The target is a bacterial HNH domain-containing protein.

Target sequence: MSGTCELCGRERELTFHHLIPRTTHRNKWFKKNFTRDELNRGLDLCRDCHSAIHTFIPNEKHLGRDFNTREKLLEHPELARFVEWVAHRGGKQRYRMRGGAPRR

Starting nanobody (VHH) sequence: EVQLVESGGGLVQPGRSLTLSCAASGFTVSDYIMGWYRQAPGKQRELVAAIIGDFIFYADSVKGRFTISRDNAKNSIYLQMNSLRPEDTALYYCAATEWDGNDAKTYWGQGTQVTVSS

The two are predicted to dock like this:
């Protein structure tokens, strides 16, 4: 699915990022603190921005607890710097996961 | 099968240098987000350096001292560590990120120990 990346604003193929990662949805704290609808909210991101989130914030419980909105993600200093950098390049990016690529 | 094998760690004196290597198999390093992380005893694992396309990131604690690089022909990434300090002592991990459905999956190496001591 192509469209506008909700972090960098570039027109790219998009992937869906759960703001609260699916790996945390069975965790008791997350089930207590969020409704099903909130757990399923996300952003449509280009692969670069989606991967950068997990690179800079690799702990998924930390990601889902402390960075669970677009605004909070952009408060992360290194992610914000990456997003600004990638947005100003203007060129096409051809990064594709190989091997265990997304099943969807 | 995805594999990451780190090497190059060791015991060195402060102010010295080491080069860490990470050999990858089962995927092409230029197609993945590649990074070096470290974990000191009693601390959480932290990102040290990463290559994301042409973007290179360094943690503030290592800027100017460490350099990440990628050699596509050898399917490897490297971390040149100069001016080593005792606080750089940690287990260093190579990592690669790929997608599995809606979530990213990170593959980790076994780690290589770097100890900086007098």
């Amino acid at each position: 699915m192509s469209g506008t990346c909700e972090l960098c604003g570039r027109e790219r193929e998009l992937t869906f990022h759960h703001l609260i990662p699916r790996t945390t949805h069975r965790n008791k704290w997350f089930k207590k603190n969020f409704t099903r609808d909130e757990l399923n909210r996300g952003l449509d991101l280009c692969r670069d921005c989606h991967s950068a989130i997990h690179t800079f914030i690799p702990n998924e419980k930390h990601l889902g607890r402390d960075f669970n909105t677009r605004e909070k993600l952009l408060e992360h200093p290194e992610l914000a710097r990456f997003v600004e950098w990638v947005a100003h390049r203007g060129g096409k990016q051809r990064y594709r996961m190989r091997g265990g690529a997304p099943r969807r | 099968e995805v594999q990451l094998v780190e090497s190059g760690g060791g015991l060195v004196q402060p102010g010295r240098s080491l080069t860490l290597s990470c050999a990858a198999s089962g995927f092409t390093v230029s197609d993945y987000i590649m990074g070096w992380y470290r974990q000191a005893p009693g601390k959480q694992r932290e990102l040290v350096a990463a290559i994301i396309g042409d973007f290179i990131f360094y943690a503030d604690s290592v800027k100017g001292r460490f350099t990440i690089s990628r050699d596509n022909a050898k399917n490897s990434i490297y971390l040149q560590m100069n001016s080593l300090r005792p606080e750089d002592t940690a287990l260093y991990y190579c990592a690669a990120t790929e997608w599995d459905g809606n979530d990213a999956k990170t593959y980790w190496g076994q780690g290589t120990q770097v100890t900086v001591s007098s």

All structures and binding effects described here are computed predictions, not measurements.

The first design changes Y to K at position 32, in the binder's CDR1 (numbering is sequential along each chain). Y32 lies against the target's R98 and hydrogen-bonds to its backbone. Predicted binding is about the same, so the starting design remains the parent, the running best. The pose shifts, leaving the lysine near the like-charged target R47, so the tyrosine's contacts appear dispensable here.

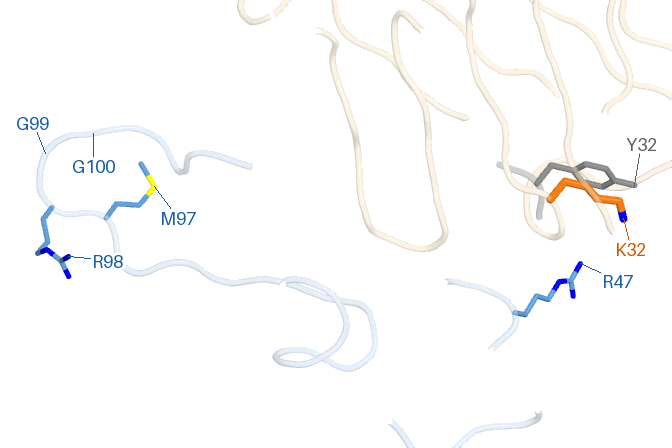
Y to K at position 32, with the old side chain gray, the new one orange and target residues, including R47 and R98, blue. Only one of the repeated predictions is pictured each time, with dashes for its possible hydrogen bonds; some don't hold up in repeat predictions, and the text doesn't count them.

In CDR2, D to S at position 54 replaces an aspartate that forms a salt bridge with target R89. The prediction hardly moves. Serine only grazes target W85, while binder D31 gains a backbone hydrogen bond to target R47, which may offset the missing bridge.

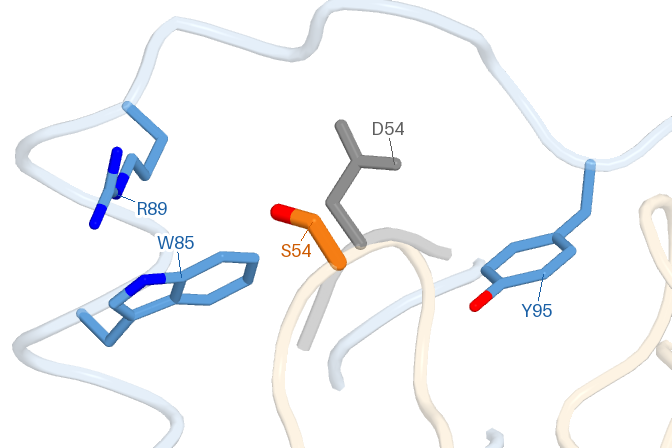
D to S at position 54, with target W85, R89 and Y95.

F to R at position 55 replaces a ring that rests on the target's helical F82 and W85. The result is a predicted loss, with no reliable pose to inspect. A positive charge probably suits this aromatic patch poorly, especially with target R81 and R89 nearby.

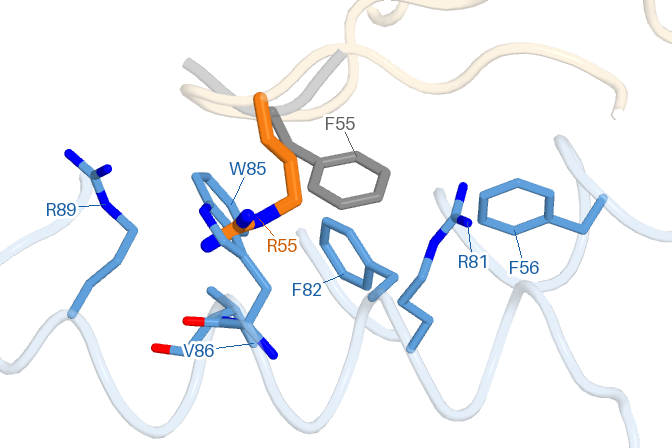
F to R at position 55, overlaid on the parent's pose, with target R81, F82, W85 and R89.

The next design changes D to P at position 54, again removing the partner of target R89. A predicted loss follows, and the binder's placement is uncertain. Since serine is tolerated, proline's constraint on the backbone is a likelier cause than the lost charge.

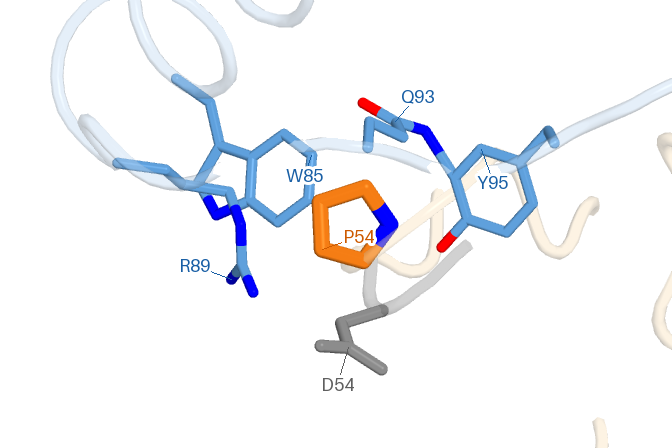
D to P at position 54, overlaid on the parent's pose, with target W85 and R89.

G to R at position 53 adds a side chain where glycine only brushes target Q93 and Y95. Predicted binding stays level. In a shifted pose, the arginine forms a salt bridge with target D48 but also approaches target R12, so attraction and repulsion may cancel.

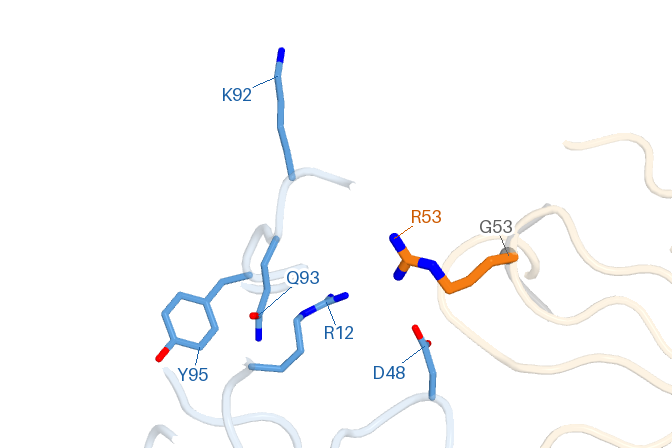
G to R at position 53, with target R12, D48, Q93 and Y95.

In CDR3, W to Y at position 99 shrinks a residue that contacts target H50, H54, M97 and P102. Neither a gain nor a loss is predicted. The binder moves, and tyrosine hydrogen-bonds to target T15 and H50 while leaning on R47 and H50. These contacts, with a new salt bridge from binder D60 to target R81, may replace what tryptophan provides.

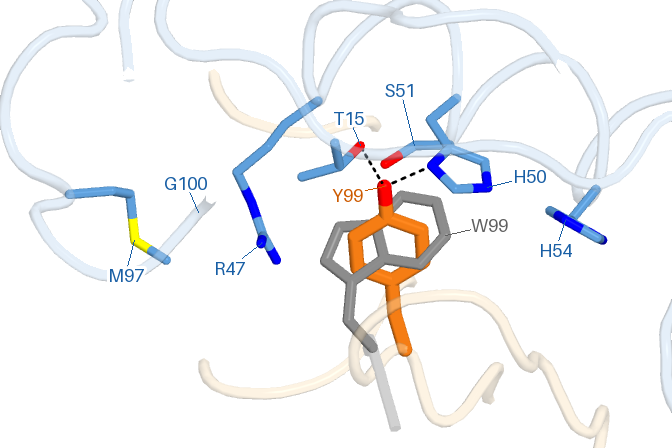
W to Y at position 99, with target T15, R47, H50, H54 and M97.

G to S at position 53 puts a small polar group in place of the glycine beside target Q93 and Y95. The design is predicted to match the parent. The pose changes, but serine only skims target D48, apparently too lightly to matter.

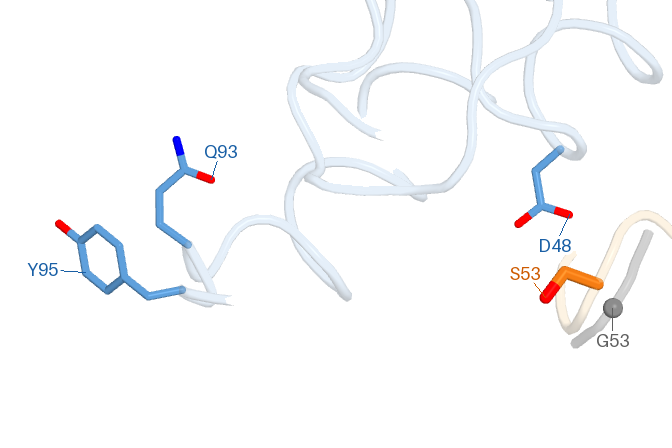
G to S at position 53, with target D48, Q93 and Y95.

F to N at position 55 removes the ring lying against target F82 and W85. Predicted binding holds steady. Asparagine keeps both contacts in an altered pose and adds hydrogen bonds to target D48 and R89. This suggests that arginine's loss stems from its charge or length more than from the missing ring.

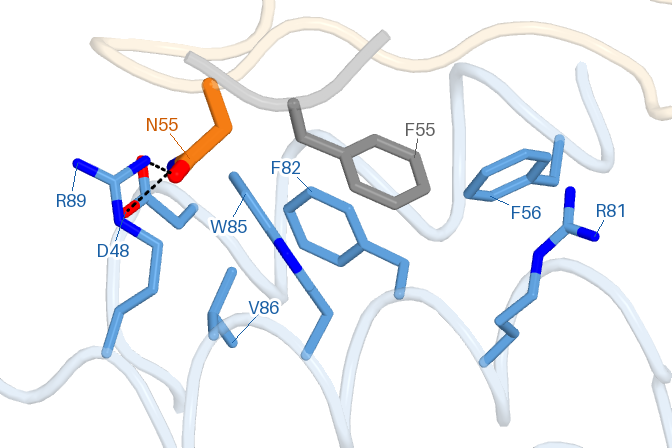
F to N at position 55, with target D48, F82, W85 and R89.

D to W at position 54 exchanges the aspartate paired with target R89 for a large aromatic residue. This gives a predicted loss and no dependable pose. Taken with serine and proline, it suggests that the position needs a small residue that leaves the backbone unconstrained.

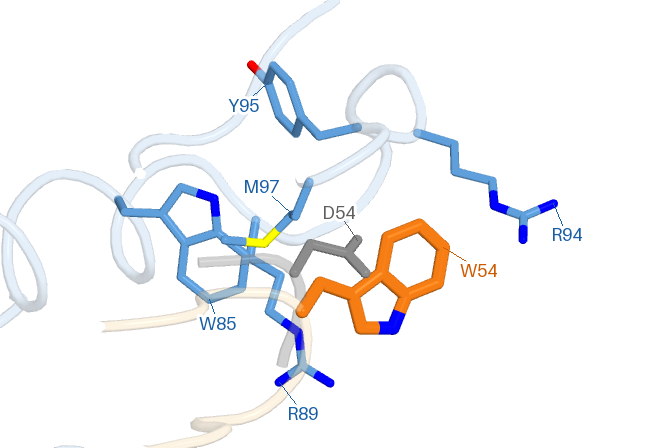
D to W at position 54, overlaid on the parent's pose, with target W85, R89 and Y95.

G to I at position 53 places a branched hydrocarbon where glycine grazes target Q93 and Y95. No real change is predicted. The binder shifts and isoleucine settles against target D48, a charged partner that probably offers it little.

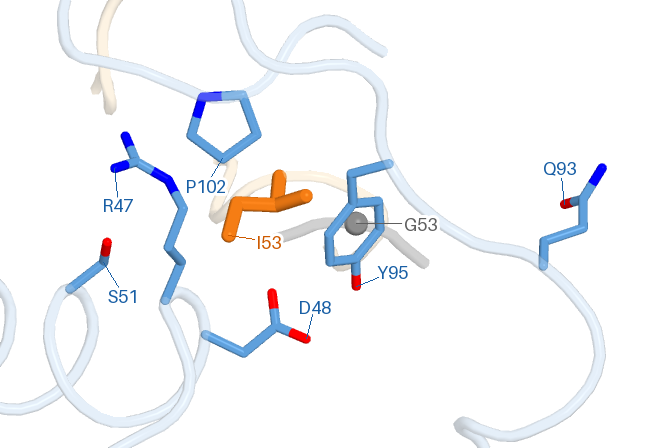
G to I at position 53, with target D48, Q93 and Y95.

W to Q at position 99 takes the indole away from target H50, H54, M97 and P102. The predicted outcome is a tie. Glutamine makes only faint contact with target R47 and S51 in a shifted pose, and binder D60 again pairs with target R81. Tryptophan's broad contact seems to bring little net benefit.

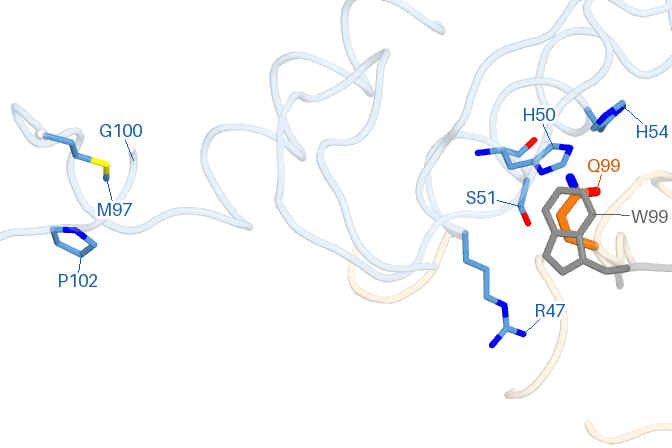
W to Q at position 99, with target R47, H50, S51 and H54.

G to Y at position 101 enlarges a CDR3 residue that lightly touches target P102 and R103. Predicted binding is essentially unchanged, and the starting design is still the parent. The pose adjusts and tyrosine finds no lasting partner, which may be why it adds nothing.

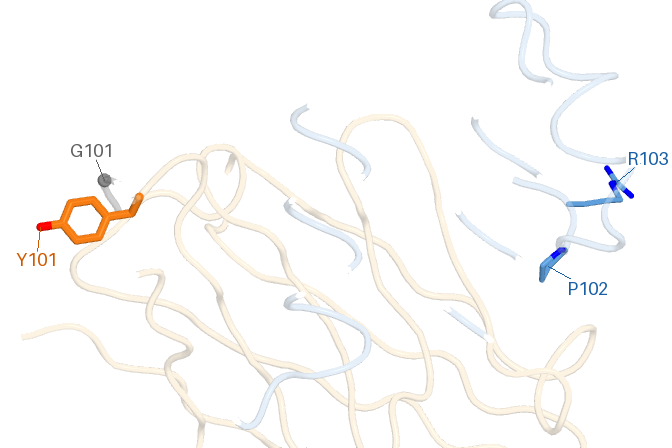
G to Y at position 101, with target P102 and R103.

W to T at position 99 substitutes a short, branched side chain for the ring against target H50, H54, M97 and P102. The predicted gain is large, and this design becomes the parent. The binder repositions, with threonine fitting against target H50 and S51 and hydrogen-bonding to S51, while binder I33 reaches target F82. A compact hydroxyl-bearing residue may seat against this helix in a way that the longer tryptophan, tyrosine and glutamine cannot.

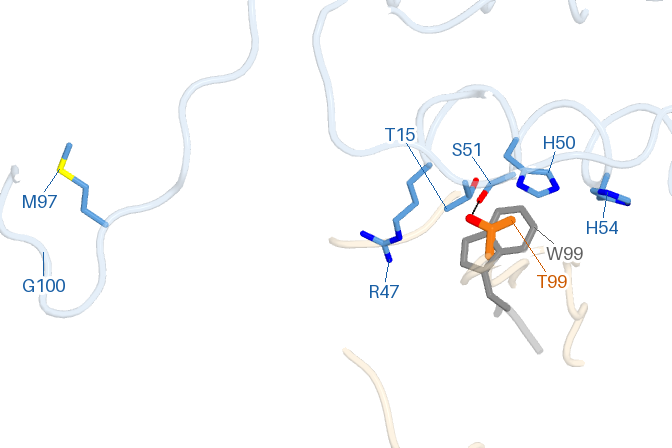
W to T at position 99, with target H50, S51, H54 and M97.

On this parent, T to A at position 97 trims a CDR3 residue that now rests on target S51. The prediction is level, so threonine stays. Alanine keeps the contact, suggesting that the hydroxyl contributes little.

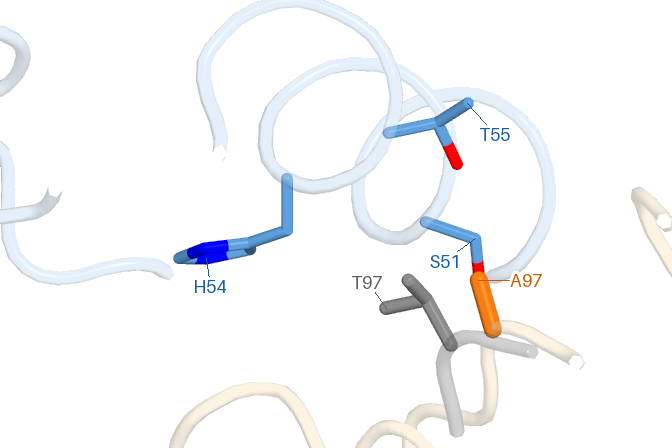
T to A at position 97, with target S51, H54 and T55.

E to D at position 98 shortens an acidic CDR3 residue that has no stable target contact in the parent. It brings a predicted gain and is carried forward with T99. Aspartate has no stable partner in this design either, so the contacts do not explain the result.

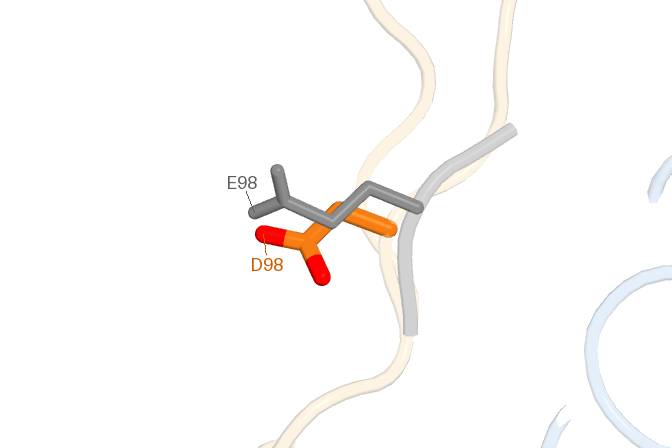
E to D at position 98, with no target residue close enough to draw.

G to H at position 101 replaces a glycine that now just reaches target T15. A large predicted loss results, and glycine is kept. Histidine only brushes target F16 and H50, which does not account for the drop. Tyrosine is tolerated here in the starting design, so the loop may depend on glycine's size or flexibility only in its newer arrangement.

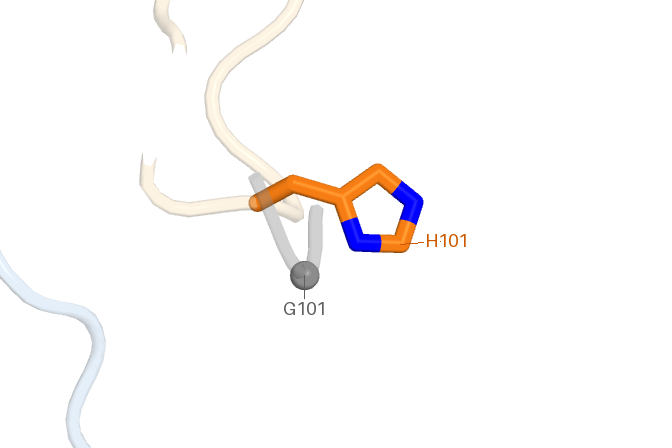
G to H at position 101, with no target residue near enough to show.

G to D at position 53 adds an acid where glycine now grazes target R89. A predicted gain makes this design the parent. Aspartate lies against target W85 and forms a salt bridge with R89, so charge pairing is the likely cause. Arginine, serine and isoleucine are tested on a different parent, which limits comparison with them.

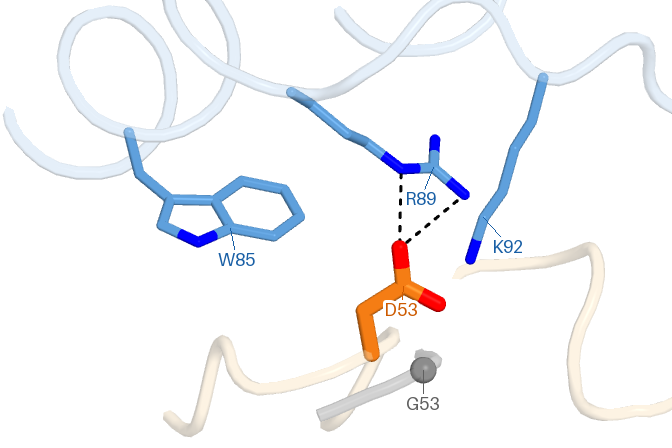
G to D at position 53, with target W85, R89 and K92.

The best design overall combines G to D at position 53, E to D at position 98 and W to T at position 99. It shows a large predicted gain over the start, and its interface is modelled with confidence.

Final sequence: EVQLVESGGGLVQPGRSLTLSCAASGFTVSDYIMGWYRQAPGKQRELVAAIIDDFIFYADSVKGRFTISRDNAKNSIYLQMNSLRPEDTALYYCAATDTDGNDAKTYWGQGTQVTVSS

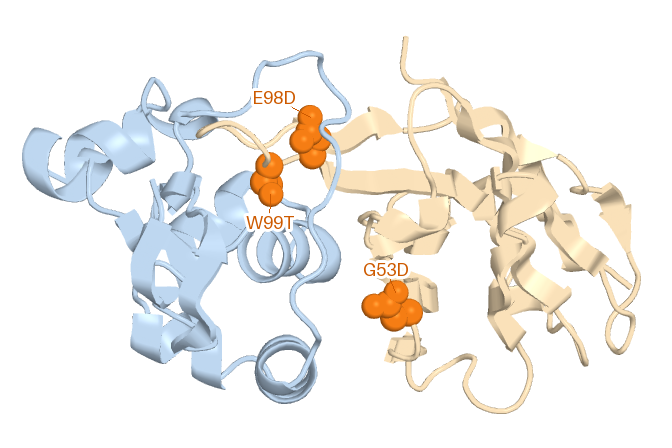
The whole final complex, with the target pale blue, the binder pale orange and the mutated side chains as orange spheres.

The predictions favor a binder that sets a compact CDR3 residue against the target helix carrying H50, S51 and H54. Threonine is the best residue tried at binder position 99, while position 97 accepts threonine or alanine. Hydrophobic binder residues cover the neighbouring surface: I33, L47, I52, F55 and F57 together contact target T55, F56, F82 and W85, while binder V2, F27, Y32 and Y107 gather around target M97. Of these binder positions, only 32 and 55 are tested, and in the starting design they tolerate lysine and asparagine respectively.

The predictions also favor short acidic side chains facing the target's arginines. In the final model, binder D53 pairs with target R89, binder D100 with target R47, and binder D98 and D103 with target R98, although the D98 bridge is absent when that mutation first enters. The changes they disfavor are arginine at binder position 55, proline or tryptophan at 54, and histidine in place of G101 once D98 and T99 are present.